# A nanobody at the surface of a Tdi1 domain protein

The starting design was a nanobody (VHH) with all three binding loops, CDR1 to CDR3, set against a T6SS immunity protein Tdi1 C-terminal domain-containing protein from *Mucilaginibacter*. All structures and binding effects described here were predicted by a model, and none is an experimental finding.

Target sequence, possibly one domain of the protein: MDYYLDELIINLNGINAAGLMDTWLWLIKDFKEILMISKLGDLFFIGYDDCIYWLATDMCDLSKVADDKQEFYSFLNDDEKVDNWFMPQLLKELEDACIYLGDHQVYSYKKMPVLGGEYTVNNLKPVDVKIHFEFIGIIGEQIKDLPNGTNVKIKIVD

Starting nanobody: EVQLQASGGGLVQAGGSLRLSCAASGRTSYGNVIAWFRQAPGKEREFVTAIRKIGNSTSYTDSVKGRFTISRDNAKNTVYLEMNSLKPEDTAVYYCATAPRAYGGGAVRAIHAQYWGQGTQVTVSS

Modelled complex:
């Protein structure tokens, strides 16, 4: 069963995107414009080289996924790529549990997978998209150089 | 809550074959990638091969391409690794692991794997 793209991404209308990536400058060096934001809070963006990049906020991982927009949109017809990027089965589980997104919200991990959090309904909650990216960018910078399996104490200041 | 059980290791002579199994139990709505890693004495754990639950996509590290074949039996919830033309350099403890996704080139980094099976020793004599 194929998913429509609108079921996998959030509506950006009315979002003030200014400063959205401010806490990610330690990782993102070549950000031209937002292409889309997934319901799980990942960013697909266009760089100044016209390539399409995927910021996966679960692991704070940045990778190139296409050489241009046309190629990227063609990949959205590939069920394997859609499953890998958008995790539609997890989205279905969230909806089945009656956990819904409001306007400009994404499902954000209570405990990030990079820190050992699970990909389960119990570890996800709706969060404002700007808060999601701001918060995860701060955490990602603190842990960027830590070895796998390192225990860390993350302190969030009000 | 995913539990993985790897088995099938043993001692073989160079040029021989082994089949490893990784049986998975627990939650089925997650863990779309199952991967094999190996760790030789004194070395870091390295990626060997992965298979996605959806589709037939597989990936292999260069040193095993053409010799190793990963496959999946969804009815048994089990992943297999057929290892042929084994070399002494393949000697290692082999681990299976699950990850929700692959982040680049189809490989799985160990930091991205969330559930690990117990290892199974493979020893290839010269």
């Amino acid at each position: 069963m194929d998913y429509y793209l609108d079921e996998l991404i959030i509506n950006l209308n009315g979002i003030n995107a200014a400063g959205l990536m401010d806490t990610w400058l330690w990782l993102i060096k070549d950000f031209k414009e937002i292409l889309m934001i997934s319901k799980l809070g990942d960013l697909f963006f266009i760089g100044y080289d016209d390539c399409i990049y995927w910021l996966a906020t679960d692991m704070c991982d940045l990778s190139k996924v296409a050489d241009d927009k046309q190629e990227f949109y063609s990949f959205l017809n590939d069920d394997e790529k859609v499953d890998n990027w958008f995790m539609p089965q997890l989205l279905k589980e969230l909806e089945d549990a009656c956990i819904y997104l409001g306007d400009h919200q994404v499902y954000s991990y209570k405990k990030m997978p990079v820190l050992g959090g699970e990909y389960t309904v119990n570890n996800l909650k709706p969060v404002d998209v700007k808060i999601h990216f701001e918060f995860i960018g701060i955490i990602g910078e603190q842990i960027k150089d830590l070895p796998n399996g390192t225990n860390v104490k993350i302190k969030i200041v009000d | 809550e995913v539990q993985l059980q790897a088995s099938g290791g043993g001692l073989v002579q160079a040029g021989g074959s082994l089949r490893l199994s990784c049986a998975a139990s627990g939650r089925t709505s997650y863990g779309n990638v199952i991967a094999w890693f190996r760790q030789a004495p004194g070395k870091e754990r390295e990626f060997v091969t992965a298979i996605r639950k959806i589709g037939n996509s597989t990936s292999y590290t260069d040193s095993v391409k053409g010799r190793f074949t990963i496959s999946r039996d969804n009815a048994k919830n089990t992943v297999y690794l057929e290892m042929n033309s084994l070399k002494p350099e393949d000697t290692a403890v082999y681990y299976c692991a699950t990850a929700p996704r692959a982040y680049g080139g189809g490989a799985v980094r160990a930091i991205h794997a969330q559930y690990w099976g117990q290892g199974t020793q493979v020893t290839v004599s010269s």

Residues are numbered sequentially along each chain, without an antibody numbering scheme.

CDR3 lay at the centre. Its Arg101 formed salt bridges with target Asp42 and Asp58, lay against Trp54 and Met87, and hydrogen-bonded to the backbone of Asn84 and Trp85. Binder Tyr103 nestled among target Trp54, Ala56, Asp58, Met59 and Asp61, with hydrogen bonds to Asp58 and Tyr119. From CDR2, Arg52 paired with Glu80 and Asp83 on an acidic target helix, while CDR1 reached target Asp83, Met87 and Glu93.

Each candidate was built from, and compared with, the best design so far, called the baseline.

## The acidic helix and the CDR3 contacts

The first candidate combined I54V, N56Y and A102G. Binder Ile54 had rested on target Asp83, Asn56 had no stable partner, and the Ala102 backbone had hydrogen-bonded to target Asn84. It ranked far worse and could not be placed reliably on the target. Glycine may have loosened CDR3, although the CDR2 substitutions could equally have been responsible.

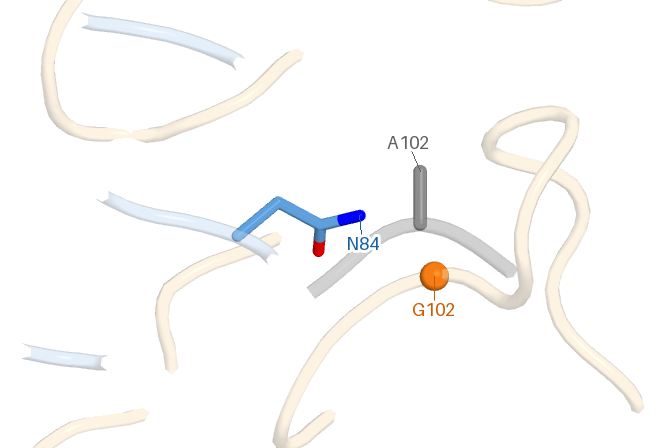
A102G beside target Asn84, with the old side chain in gray, the new in orange and target residues in blue. Dashes in these pictures mark polar contacts in a single prediction; some don't hold up in repeat predictions, and the text doesn't count them.

R27Q and Y115R altered a CDR1 arginine without lasting contacts and a tyrosine hydrogen-bonded to target Glu118. The ranking hardly moved, and the baseline stayed. Neither new residue engaged the target, suggesting that the Glu118 bond was dispensable.

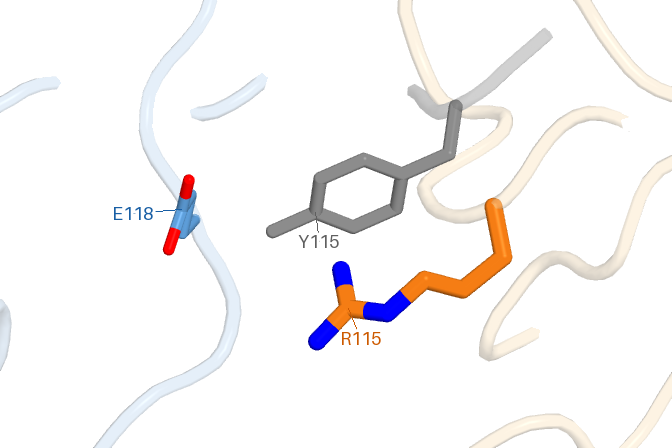
Y115R with target Glu118.

R101F replaced the arginine bridging target Asp42 and Asp58, while A102L enlarged the neighbour whose backbone bonded to Asn84. The modelled interaction became far weaker, with no dependable pose. Phenylalanine can cover a nonpolar surface but supplies neither arginine's charge nor its hydrogen bonds, a plausible cause of the loss.

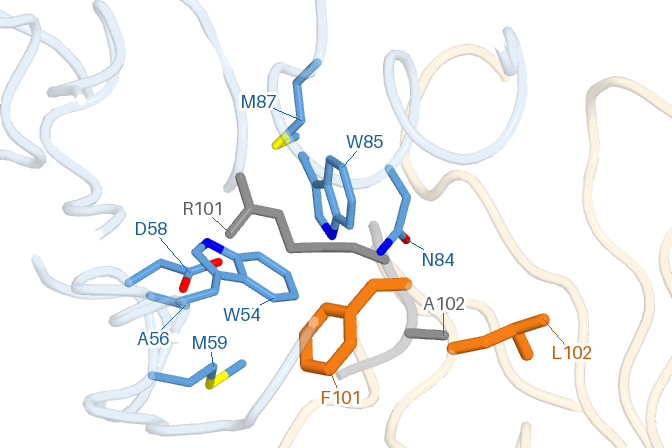
R101F and A102L laid onto the baseline pose, near target Trp54, Asp58, Asn84 and Met87.

A102L appeared again, now with A110E and H112Y. Alongside the Ala102 backbone bond, binder Ala110 had grazed target Asn148 and His112 had leaned on target Met59. This candidate ranked better and became the baseline. Tyr112 retained the methionine contact and added a hydrogen bond to target Asp61, perhaps through its longer reach, though its contribution was not isolated. Leu102 kept the backbone bond, Glu110 found no steady partner, and Arg101 gained packing against target Asn84. The tolerance of leucine here pointed to R101F as the preceding candidate's main problem.

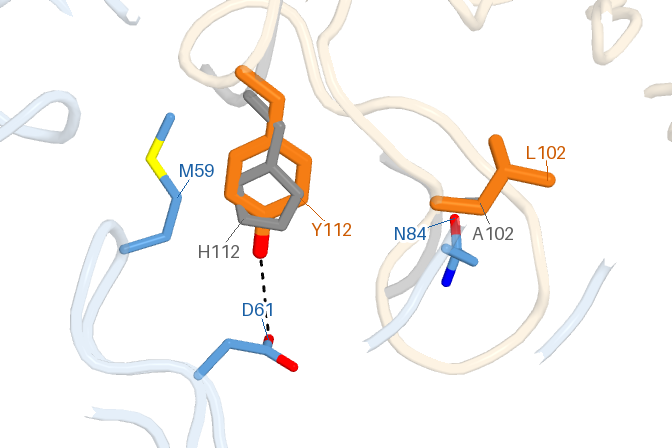
H112Y and A102L with target Met59, Asp61 and Asn84.

## Around target Met59 and Glu80

S57P replaced a serine that hydrogen-bonded to target Glu80 through both backbone and side chain, and Y112L replaced the tyrosine on Met59 and Asp61. The pair was inferior by the score. In a shifted pose, Leu112 touched target Met59 and Tyr119 without bonding to Asp61, Pro57 lost hold of Glu80, and binder Asn32 lost its bond to target Asp83. Proline lacks both a hydroxyl and a backbone NH, so lost hydrogen bonding may have contributed at both positions.

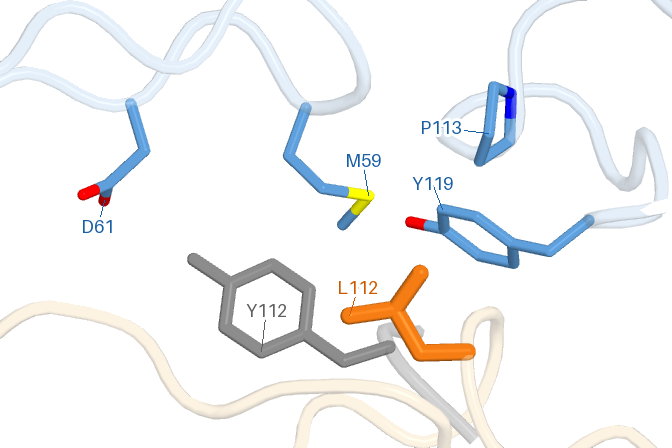
Y112L among target Met59, Asp61, Pro113 and Tyr119.

L102P changed the residue whose backbone held target Asn84, and Y112H restored histidine beside Met59 and Asp61. The candidate ranked far worse, and its placement was uncertain. Since the starting design had accommodated histidine, suspicion fell on proline, which restricts the backbone and cannot donate a hydrogen bond.

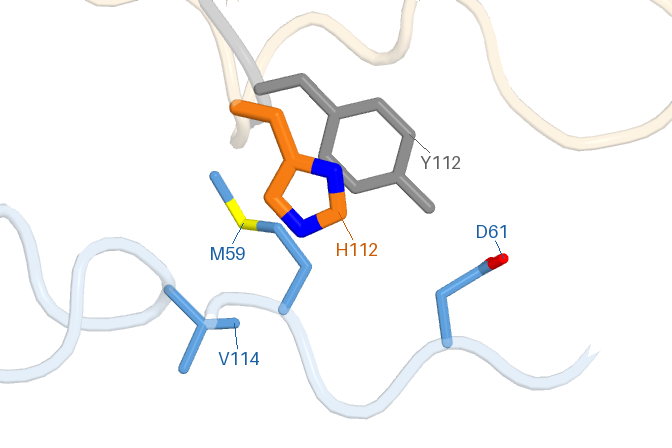
Y112H laid onto the baseline pose, with target Met59, Asp61 and Val114.

Next came G55L, at a glycine that skimmed target Glu80, together with Y112L at the Met59 and Asp61 contact. A much weaker modelled interaction resulted, without a reliable pose. Leu112 had allowed a pose earlier, so bulk or lost glycine flexibility in CDR2 may have added to the damage.

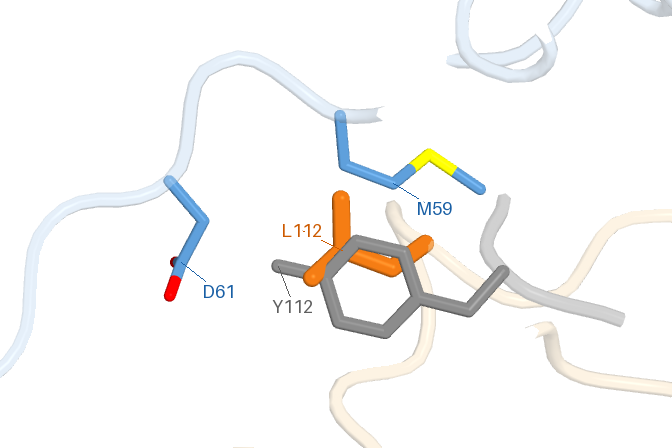
Y112L with target Met59 and Asp61.

## The aspartate pair and its surroundings

R101F was paired with Y115L, altering the residues that engaged target Asp42 and Asp58 and, separately, Glu118. By the score this was far inferior, and no binding arrangement emerged with confidence. Losing the Glu118 bond had been tolerated before, which made removal of the arginine the likelier cause.

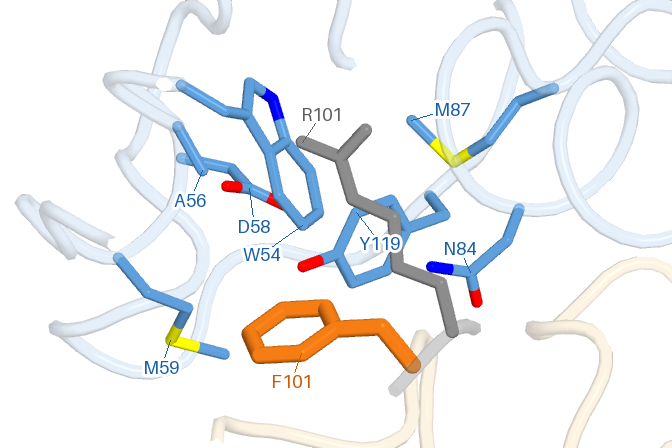
R101F laid onto the baseline pose, near target Trp54, Asp58, Asn84 and Met87.

S57N and I111Y changed the serine bonded to target Glu80 and an isoleucine that brushed target Met59, Val114 and Asn148. The candidate ranked level with the baseline and was not kept. Tyr111 settled against Val114 and Asn148, but Asn57 only grazed Glu80. Binder Arg52 also lost its Glu80 salt bridge, and Ser29 and Asn32 their hydrogen bonds. Better packing may have offset the polar losses.

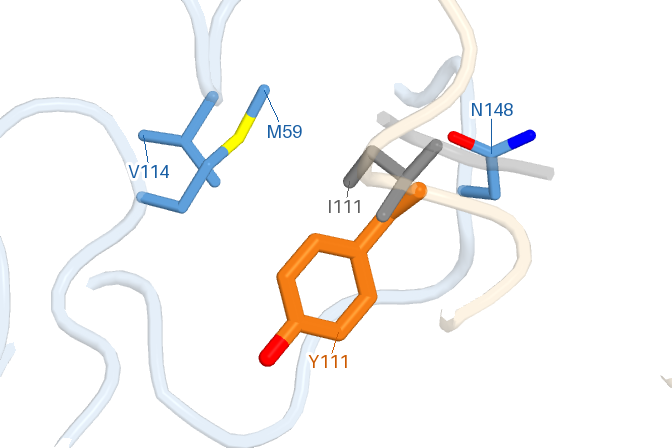
I111Y with target Met59, Val114 and Asn148.

N56L, S57H and R101D replaced, respectively, a faint contact with target Glu80, the hydrogen bonds to it, and the salt bridges to Asp42 and Asp58. The ranking was far worse, and the nanobody had no well-defined position. Asp101 would bring negative charge toward the target's carboxylates, making repulsion a likely factor alongside any cost in CDR2.

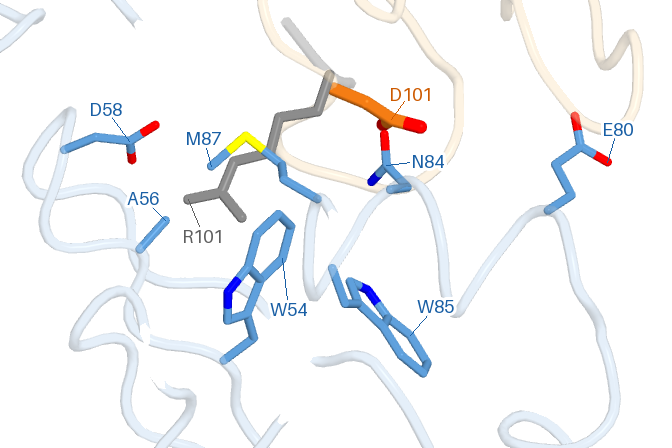
R101D laid onto the baseline pose, with target Trp54, Asp58, Glu80 and Asn84.

## The target loop from Pro113 to Tyr119

G31A and Q114R changed a CDR1 glycine with no regular partner and a glutamine lying against target Tyr119. The modelled interaction grew stronger, and both substitutions entered the baseline. Arg114 lay against target Gly116 and Tyr119 and hydrogen-bonded to the backbone of Pro113, Gly116 and Gly117. Its long side chain, rich in donors, plausibly suited the loop's carbonyls. Ala31 made no lasting contact but may have influenced CDR1, where Tyr30 gained packing on target Glu93 while Ser29 and Asn32 lost their hydrogen bonds.

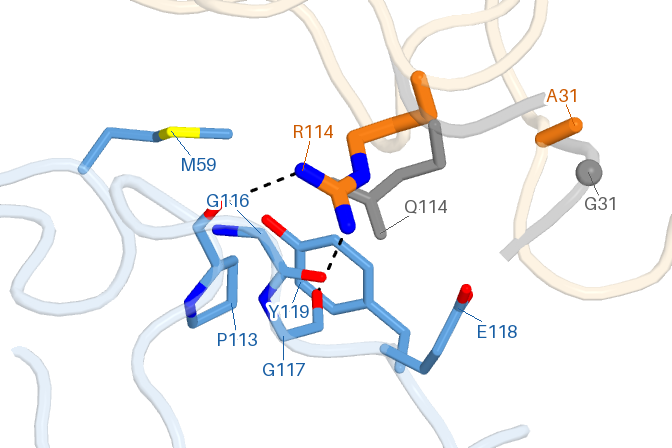
Q114R and G31A with target Pro113, Gly116, Gly117 and Tyr119.

P100L replaced a proline resting on target Tyr119, and R109W an arginine that by then had no stable contact. This candidate was far inferior by the score. The pose shifted: Leu100 still met Tyr119, the Trp109 backbone bonded to that of target Ile156, and binder Phe37 reached target Ile154. Meanwhile binder Tyr30 lost packing and Arg52 lost its salt bridge to target Asp83. The new contacts apparently did not repay the displacement, and proline may have helped shape CDR3.

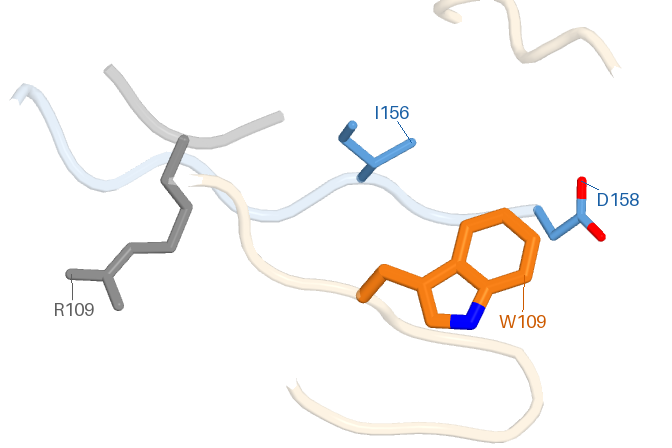
R109W near target Ile156 and Asp158, with the old binder laid onto the new pose.

R27V and I111L altered an arginine just reaching target Glu93 and an isoleucine against target Val114. The modelled interaction was essentially unchanged, so the baseline stood. Leu111 kept the Val114 contact, as might be expected of a similar hydrophobic residue. Val27 had no steady partner, and binder Tyr30 gained contact with target Met87.

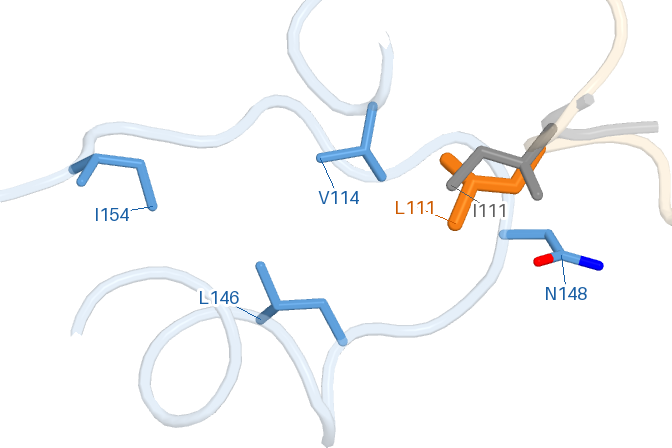
I111L among target Val114, Leu146, Asn148 and Ile154.

L102I, Y112W and R114Q revisited the contacts with target Asn84, with Met59 and Asp61, and with the Pro113 to Tyr119 loop. The candidate ranked about the same and was set aside. Ile102 preserved the backbone bond, Trp112 covered Met59 without bonding to Asp61, and Gln114 retained only Tyr119. Binder Ile54 gained contact with target Asp79, while contacts with target Val114 and Glu118 lapsed. The contacts did not explain why these losses cost so little, but neither the Tyr112 hydroxyl nor Arg114 appeared indispensable.

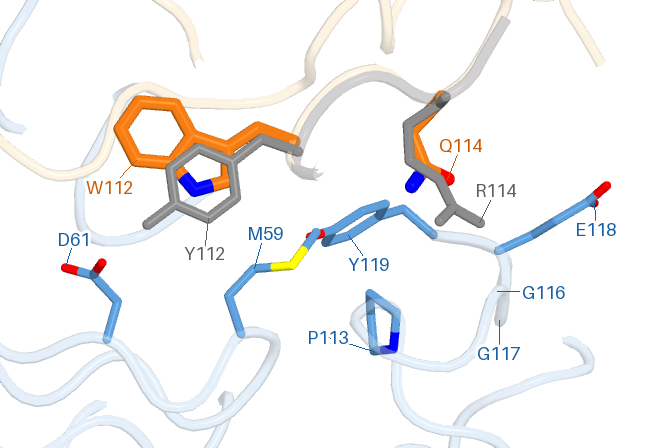
R114Q and Y112W with target Met59, Asp61, Pro113, Gly117 and Tyr119.

## The middle of CDR3 and target Asp61

R101N, G104A and R109E replaced the arginine at target Asp42 and Asp58, a glycine skirting target Asp61 and Ser63, and an unengaged arginine. The design ranked far worse and yielded no trustworthy pose. Short, neutral asparagine probably could not reproduce the Arg101 network, in keeping with the other replacements there, though its companion substitutions may also have hurt.

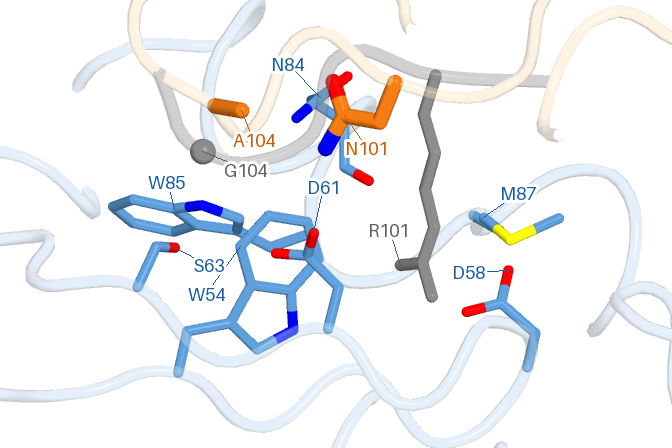
R101N and G104A laid onto the baseline pose, near target Trp54, Asp58, Asp61 and Ser63.

G105D and A113V changed two CDR3 residues that lacked persistent target contacts. The result was superior by the score and became the baseline. Neither new side chain engaged the target steadily. Elsewhere, binder Ser29, Tyr30 and Asn32 gained hydrogen bonds to target Glu93, the Tyr119 backbone and Asp83, respectively, while the Ser57 backbone bond and some packing by Tyr30 and Arg101 disappeared. An indirect effect on loop shape was possible, but the contacts gave no clear explanation.

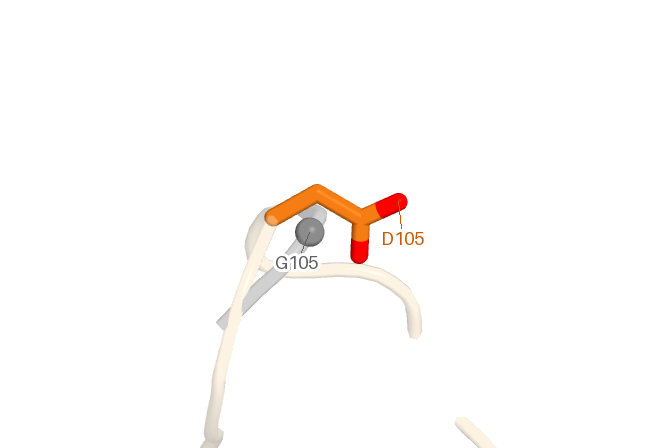
G105D, with no target residue close enough to be drawn.

I54L and G104R altered an isoleucine lying on target Asp79 and Asp83 and the glycine beside Asp61 and Ser63. The modelled interaction weakened greatly. Arg104 did form a salt bridge with Asp61, and binder Tyr112 gained a hydrogen bond to the same residue. However, Leu54 retained only Asp83, to which binder Asn32 lost its bond. Loss of glycine's flexibility or a poorer fit on the helix may have outweighed the added charge pair.

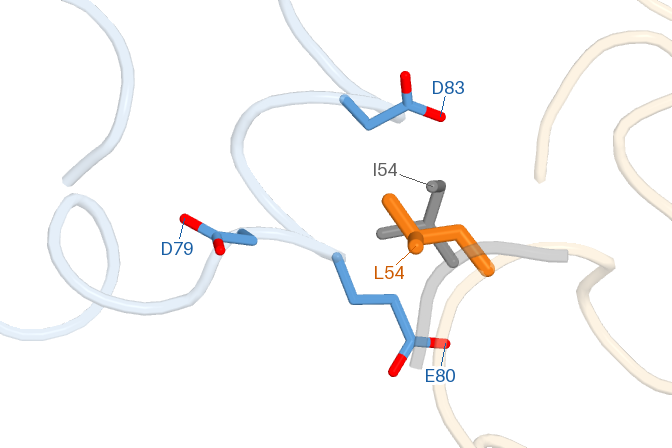
I54L with target Asp79, Glu80 and Asp83.

## The whole interface

The best design carried G31A, A102L, G105D, A110E, H112Y, A113V and Q114R. It ranked far better than the start, and its interface was predicted with confidence.

Final nanobody: EVQLQASGGGLVQAGGSLRLSCAASGRTSYANVIAWFRQAPGKEREFVTAIRKIGNSTSYTDSVKGRFTISRDNAKNTVYLEMNSLKPEDTAVYYCATAPRLYGDGAVREIYVRYWGQGTQVTVSS

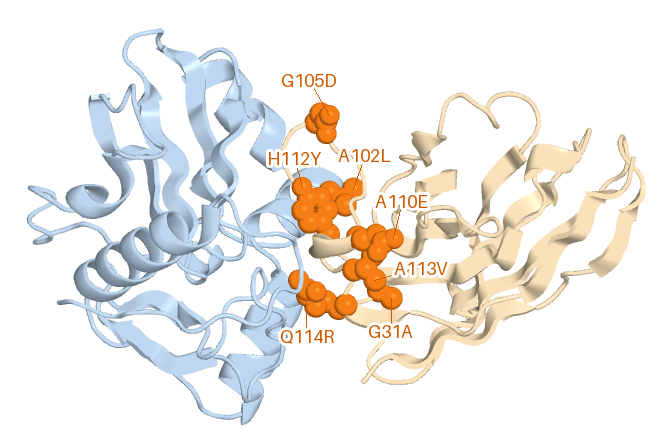
The final complex, with the target in pale blue, the binder in pale orange and side chains that differ from the start as orange spheres.

Above all, the predictions favored arginine at binder position 101, where one side chain matched the target's aspartates, backbone carbonyls and nonpolar surface. Every candidate lacking it lost a reliable pose, although each carried other substitutions too. Binder Tyr103 on the target's Trp54 patch and Arg52 on its acidic helix also carried the modelled interface, but neither was varied.

Around this centre, the predictions favored an aromatic residue at binder position 112 over target Met59. Its hydrogen bond to Asp61 seemed optional and was absent from the final complex. Binder position 114 suited arginine against the target's Pro113 to Tyr119 loop, with glutamine workable in one combination. Position 111 accepted several hydrophobic side chains, and position 102 accepted alanine, leucine or isoleucine, all preserving the backbone bond to target Asn84. Polar CDR1 residues facing target Glu93 and Asp83 completed the rim.

The predictions argued against glycine or proline at binder position 102, leucine at 112, and replacement of Ile54, Gly55, Pro100 or Gly104, with the caution that all were tested only in combinations. They favored keeping the central arginine and the loop geometry around it over adding contacts at the edges.